# Editing a minibinder against a molybdopterin synthase sulfur carrier

Let's begin with a 72-residue minibinder that lays its first helix across the strands and loops of its target, the molybdopterin synthase sulfur carrier subunit from Bacteroidota. Every structure and binding effect we discuss is computed, not measured.

Here is the target: MTINTLFFGVVMDITGLRKAALTLEKEMTIREFQEYLLEKYPGLIDINNFAFAVNESYVKDDFKIQDKDVVAIIPPVSGG

And here is the starting design: NPPAEQPPGVLYSEETLMRDARIFLAGTIQKGMDANIAIRQAIDYVVAGSDKSRAYWTNKVRDLYEKAKAEQ

In silico complex, binder last:
Amino acid sequence: MTINTLFFGVVMDITGLRKAALTLEKEMTIREFQEYLLEKYPGLIDINNFAFAVNESYVKDDFKIQDKDVVAIIPPVSGG
Amino acid sequence: NPPAEQPPGVLYSEETLMRDARIFLAGTIQKGMDANIAIRQAIDYVVAGSDKSRAYWTNKVRDLYEKAKAEQ
């Protein structure tokens, strides 16, 4: 399946990407996708409090990502 | 701060940039992120994919934020 991932703030700075079309072998939960991102972009290891929006909805770790979803990675902020 | 790396020569339509920014902003509103921080990060994103100025985008992104917030 293919998803469009959007990178904002410090996440964009660390990855060097604004947007990426990622091909996944199967559906993933947000938890599994976060593990995938850390493996693919090791520079993100020091950022522990990502949040995720899928198609304009803030989602939790057990949300299952579907084919062609748009996933925005929301970086942590101070006080967060 | 300008993005360190962007795809060379890749510009996106205003419609695509606004759609991408809205996905982010809607999520930040639902999460409770500070509005000024969210708007700044959305502006940085759209400016990186556009040949329009930051001033042009600032007004558009602020309007988009208010619209997304009103629709919550």
């Amino acid at each position: 399946m293919t998803i469009n991932t959007l990178f904002f703030g410090v996440v964009m700075d660390i990855t060097g990407l604004r947007k990426a079309a990622l091909t996944l072998e199967k559906e993933m939960t947000i938890r599994e996708f976060q593990e995938y991102l850390l493996e693919k972009y090791p520079g993100l290891i020091d950022i522990n409090n990502f949040a995720f929006a899928v198609n304009e909805s803030y989602v939790k770790d057990d949300f299952k990502i579907q084919d062609k979803d748009v996933v925005a990675i929301i970086p942590p902020v101070s006080g967060g | 701060n300008p993005p360190a790396e962007q795809p060379p020569g890749v510009l996106y339509s205003e419609e695509t940039l606004m759609r991408d920014a809205r996905i982010f902003l809607a999520g930040t509103i639902q999460k409770g992120m500070d509005a000024n921080i969210a708007i700044r990060q959305a502006i940085d994103y759209v400016v990186a994919g556009s040949d329009k100025s930051r001033a042009y985008w600032t007004n558009k992104v602020r309007d988009l934020y208010e619209k997304a917030k009103a629709e919550q």

Along that helix, binder I23, F24 and T28 cover a hydrophobic patch formed by target F8, V70 and I74. Salt bridges flank it, from binder D20 to target K19 and from binder R22 to target E56, while binder Q30 and K31 lean on target Y58. The binder's second helix adds Q41 and Y45, and near its N-terminus, Q6 hydrogen-bonds to target R18.

Each round edits the best design so far, and only improvements carry forward.

## Round 1: E5S+Q30D

We first evaluate E5S+Q30D, which is predicted to hurt binding. Binder Q30 hydrogen-bonds to the backbone of target E56 and Y58 and rests against S57 and Y58. Aspartate keeps only the Y58 contacts, perhaps because it is shorter and shares the charge of E56. Binder S5 also gives up a faint contact with target L17, so we cannot separate the edits.

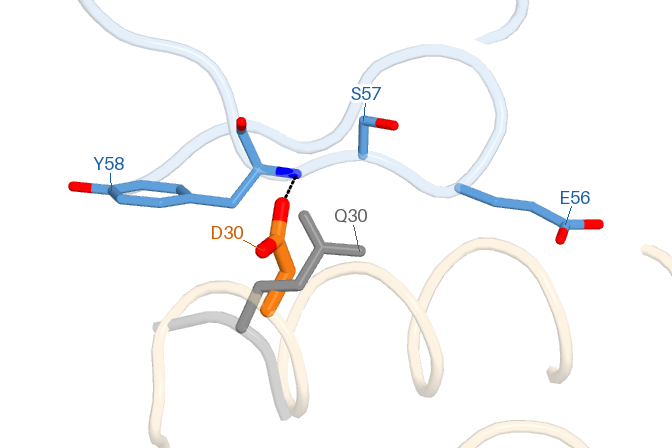
Q30D beside target E56, S57 and Y58, with the old side chain gray, the new one orange and target residues blue. Here and below, any dashes link polar atoms that lie close in one sampled model; the text goes by what most predictions agree on, which may be fewer bonds.

## Round 2: D20M+A42V

The D20M+A42V variant is predicted to bind far worse, and it has no reliable placement on the target. Binder D20 normally touches target L6 and pairs with K19, a salt bridge methionine cannot make. Binder A42 only grazes target F8, and a branched valine might crowd that spot. Either edit could be responsible.

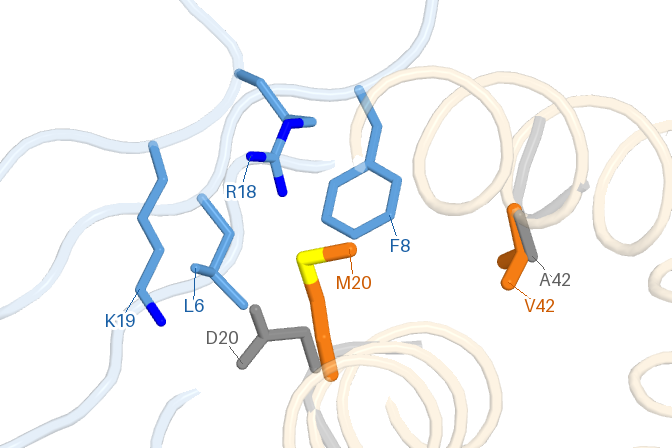
D20M+A42V laid onto the earlier design's pose, near target L6, F8, R18 and K19.

## Round 3: F24V

With F24V, the binder is expected to bind far less avidly. Valine still meets target F8 and I74, as phenylalanine does, and binder Q41 even gains contact with F8. The partners alone therefore don't explain the drop. Probably the broad aromatic ring fills this patch in a way that a small side chain, less suited to a helix, cannot.

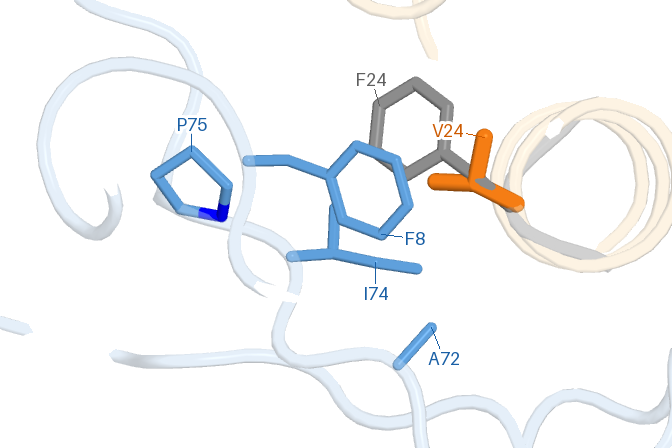
F24V with target F8, A72, I74 and P75.

## Round 4: E5D+I23L

Next we evaluate E5D+I23L, which hurts predicted binding. Binder I23 sits against target E56 and V70; leucine keeps both and also reaches N55 and A72. Binder D5 loses the light touch on target L17. Touching more residues need not mean fitting better, though we can't tell which edit carries the cost.

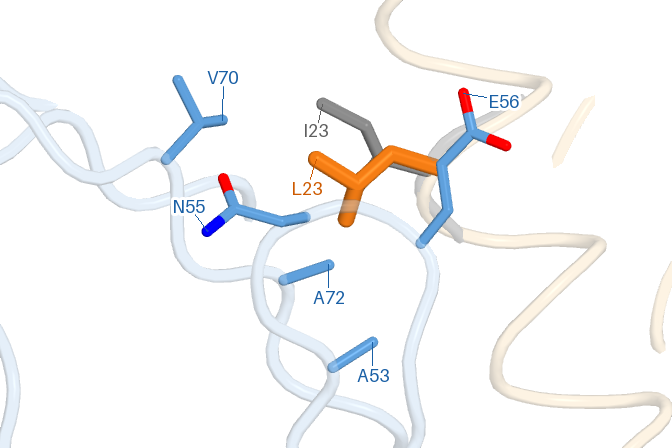
I23L among target A53, N55, E56, V70 and A72.

## Round 5: I23L+F24A

The I23L+F24A variant binds far worse in the prediction, leaving no trustworthy bound arrangement to inspect. The original pair covers target E56, V70, F8 and I74. Given round 3, losing the ring is the likelier cause, but leucine may contribute.

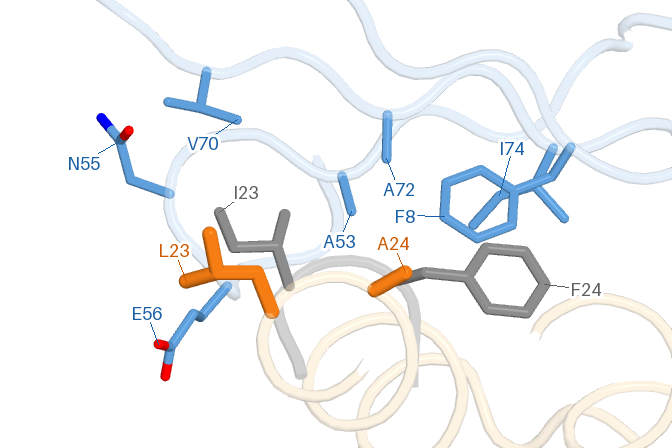
I23L+F24A with target residues including F8, E56, V70 and I74.

## Round 6: G27A

With G27A, the binder is expected to bind much as before. Binder G27 lies just within reach of target A53, Y58 and I74. The added methyl settles against A53 and Y58, while binder Q30 loses contact with target S57. Gain and loss may cancel, and glycine stays.

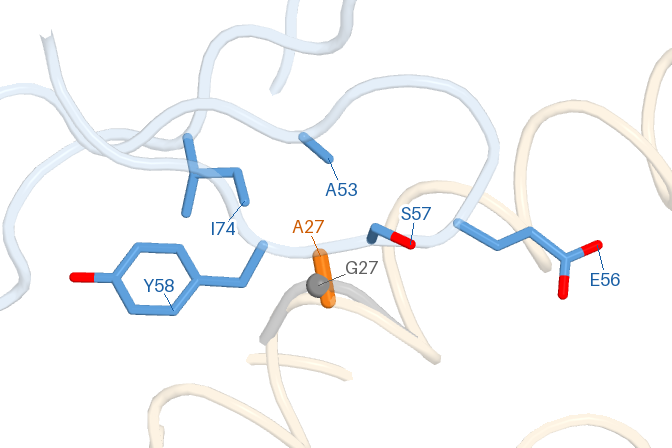
G27A facing target A53, E56, S57, Y58 and I74.

## Round 7: Y45R

Evaluating Y45R, we find a large loss of predicted binding, and the binder's position becomes uncertain. Binder Y45 lies against target F8 and R18. An aromatic ring suits both neighbours, whereas arginine removes that surface and would bring positive charge near R18, which plausibly explains the loss.

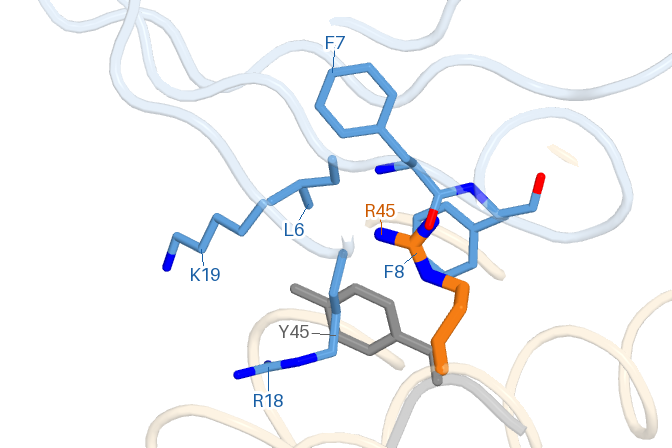
Y45R laid onto the earlier design's pose, near target L6, F7, F8, R18 and K19.

## Round 8: R22L

The R22L variant is modelled to bind worse. Leucine still touches target E56, but the salt bridge is gone, and binder E71 now sits close to that same negative side chain. So arginine may both attract E56 and offset the binder's own nearby acid. A new contact between binder Y45 and target L6 does not make up the difference.

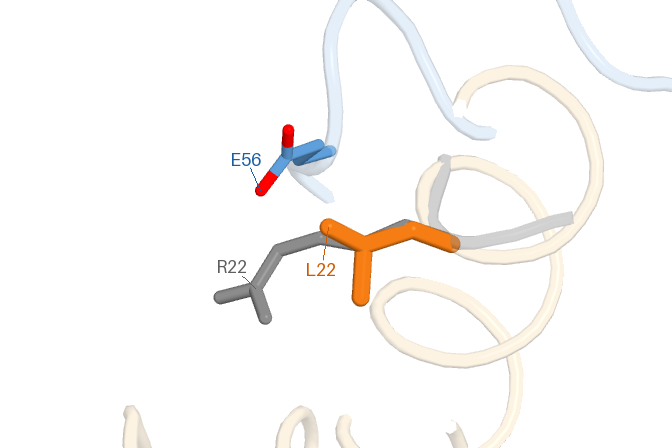
R22L next to target E56.

## Round 9: E5D+A26Q

With E5D+A26Q, the binder is predicted to bind less avidly. Binder position 26 touches target E56 whether it is alanine or glutamine, and D5 again loses only a marginal contact with target L17. These contacts offer no clear explanation.

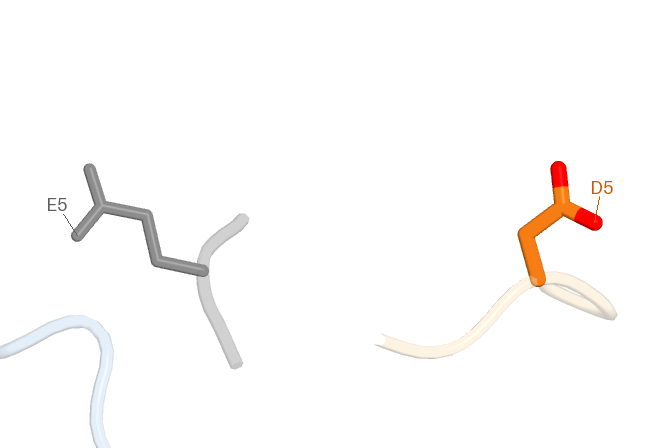
E5D, with the old binder laid onto the new pose and no target residue close enough to draw.

## Round 10: Y12E+G49Y

Now we evaluate Y12E+G49Y, which weakens computed binding. Binder G49 only skims target R18, whereas tyrosine rests on it and hydrogen-bonds to the backbone of R18 and K19. Binder Y12 brushes both those residues, and glutamate brushes only K19. The interface looks richer, so the contacts don't account for the result. We still hold the starting design.

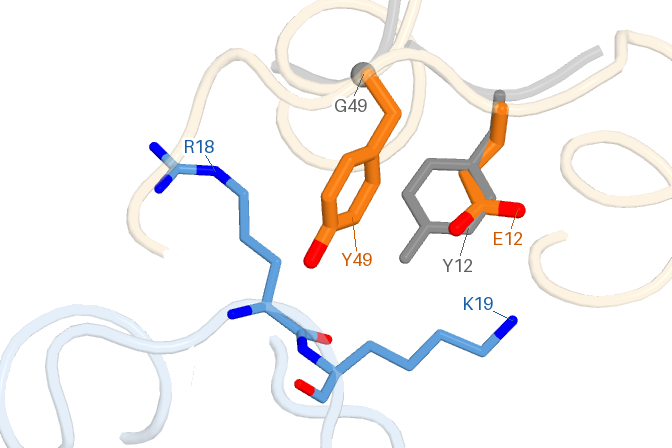
Y12E+G49Y around target R18 and K19.

## Round 11: P8V

The P8V variant is predicted to bind better. Binder P8, in a loop, has no lasting target contact. Valine nestles against target M12 and G16 and forms a backbone-to-backbone hydrogen bond with G16. Proline lacks an amide hydrogen and restricts the chain, so replacing it plausibly lets this segment pair with the target.

Target R18 also gains partners: binder L17 leans on it, D20 forms a salt bridge, and Y45 adds a hydrogen bond. We carry P8V forward.

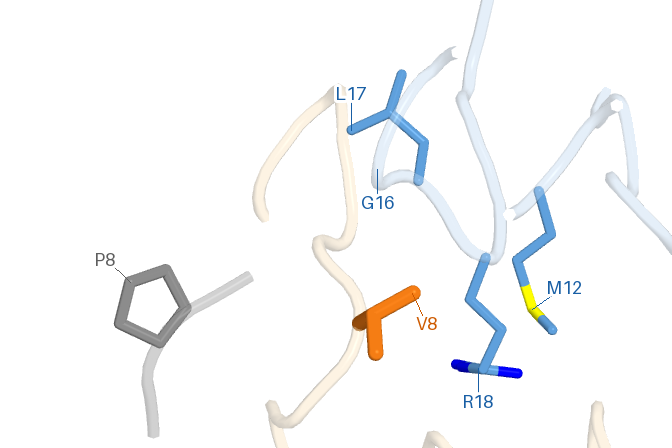
P8V near target M12, G16, L17 and R18, with the old binder laid onto the new pose.

## Round 12: L17Q+Q30K

With L17Q+Q30K, the binder is expected to bind less avidly than the P8V design. Binder Q17 trades packing against target R18 for a hydrogen bond. Binder K30 keeps the bond to the target E56 backbone but lets go of S57 and Y58.

Elsewhere, target R18 loses its hydrogen bond to binder Q6 and its salt bridge to D20, and binder V8 no longer presses against target G16. Both ends of the interface suffer, so both edits may matter.

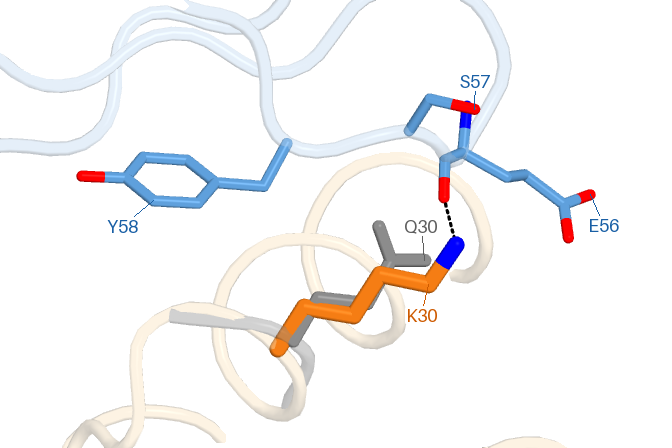
Q30K beside target E56, S57 and Y58.

## Round 13: R22N+A48Y

We evaluate R22N+A48Y, which lowers predicted binding. Binder N22 hydrogen-bonds to target E56 in place of arginine's packing and salt bridge. Binder position 48 touches target M12 before and after, while binder L17 slips off target R18. The missing charge pair echoes round 8, although the bulky tyrosine could also contribute.

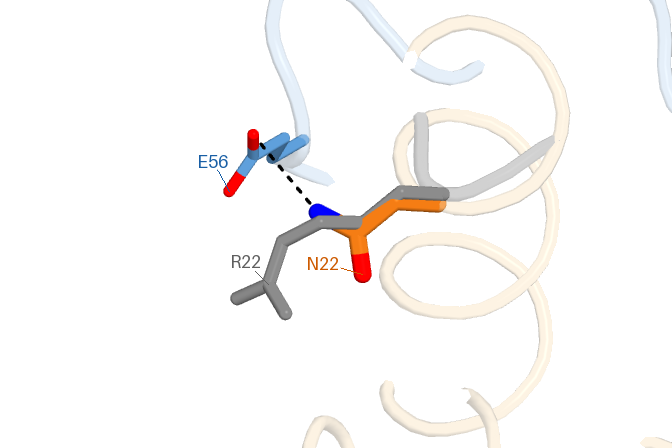
R22N next to target E56.

## Round 14: Q41L

The Q41L variant is computed to bind about as well. On the binder's second helix, glutamine touches target G9, whereas leucine touches target P75. This looks like an even exchange of loop contacts, and we keep glutamine.

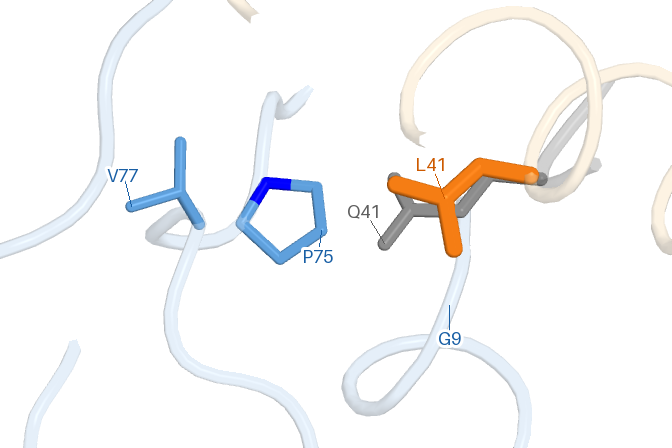
Q41L with target G9, P75 and V77.

## Round 15: A4M+E5D

With A4M+E5D, the binder is predicted to bind roughly as before. In the best design so far, binder A4 makes a backbone hydrogen bond with target A21, and binder E5 lies against target L17 and hydrogen-bonds to target Y41. Neither replacement holds a steady contact, which suggests that this tip of the chain contributes little. Neither edit is kept.

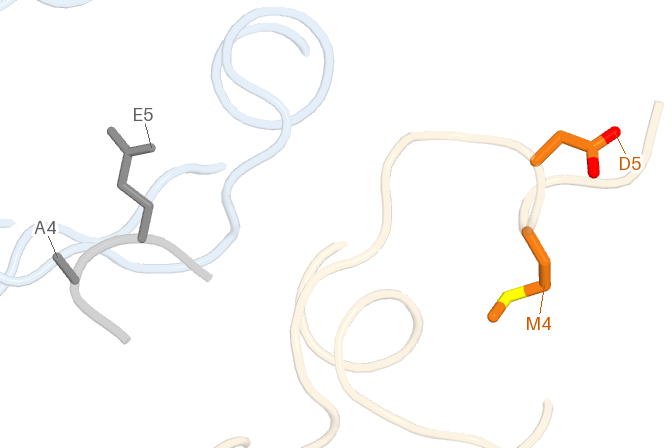
A4M+E5D, with the old binder laid onto the new pose and no target residue near enough to draw.

## Round 16: Y12A+N36D

We evaluate Y12A+N36D, which greatly helps predicted binding. Binder Y12 by now rests on target R18, and alanine hardly reaches it. Binder position 36 has no stable target contact as either residue, and binder V8 loses its packing against target G16 while keeping the backbone bond.

The contacts don't explain this gain. A smaller residue might let the loop settle, or aspartate might stabilize the second helix, but neither edit is tested alone. Both carry forward.

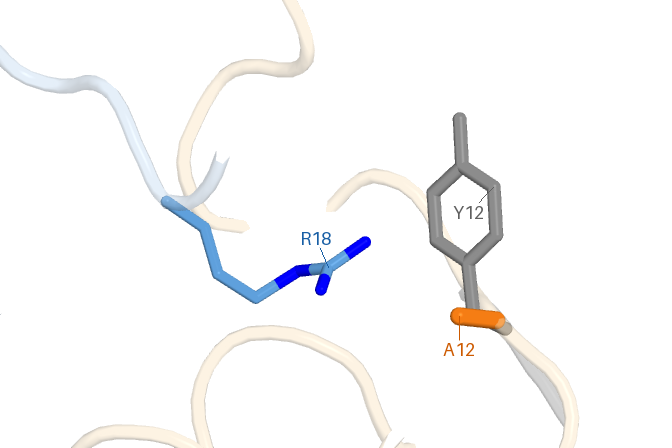
Y12A beside target R18.

## Round 17: D20N

The D20N variant is predicted to bind worse. Asparagine still touches target L6 but loses the salt bridges to R18 and K19. Binder Y45 also loses its hydrogen bond to target R18, although the backbone of binder V10 gains one. Since aspartate and asparagine are nearly the same size, the comparison points to charge. Aspartate stays.

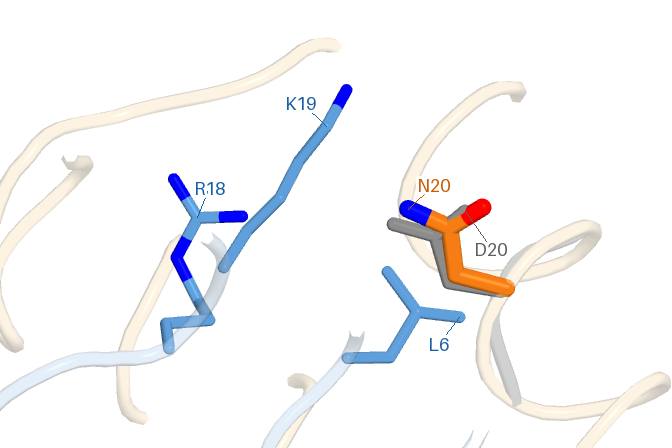
D20N with target L6, R18 and K19.

## What this target wants

The best design overall is P8V+Y12A+N36D, predicted to bind far better than the start, with a confidently modelled interface.

Here is its sequence: NPPAEQPVGVLASEETLMRDARIFLAGTIQKGMDADIAIRQAIDYVVAGSDKSRAYWTNKVRDLYEKAKAEQ

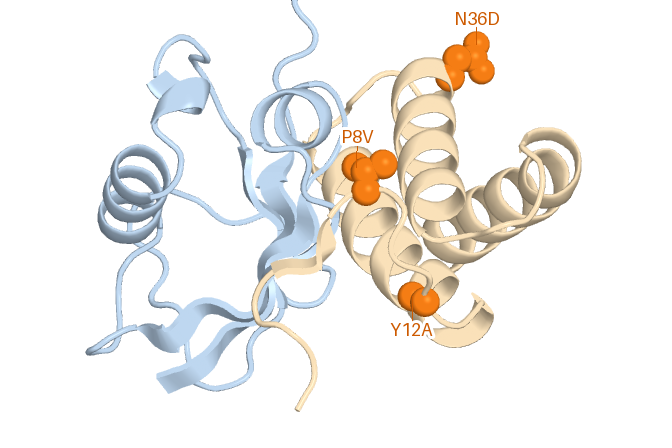
The whole final complex, with the target pale blue, the binder pale orange and side chains that differ from the start as orange spheres.

The predictions favor an aromatic centre, with binder F24 against target F8 and I74, and binder Y45 against target F8 and R18. Shrinking the first or swapping the second for arginine is very costly. Around that centre they favor complementary charges: binder D20 for target R18 and K19, and binder R22 for target E56. Avoid neutral replacements there. Binder I23 and Q30 also look worth keeping, for hydrophobic fit and for hydrogen bonds to the target backbone respectively, though that evidence comes only from paired edits.

In the binder's N-terminal loop, the predictions favor valine over proline at position 8, offering a hydrophobic side chain to target M12 and a backbone partner to G16. They favor binder A12 and D36 together, for reasons the contacts leave open, and they tolerate G27A, Q41L and A4M+E5D. Finally, they give no support to adding bulk merely to gain contacts: preserve the rings, match the charges, and leave the loop's backbone free to pair with the target.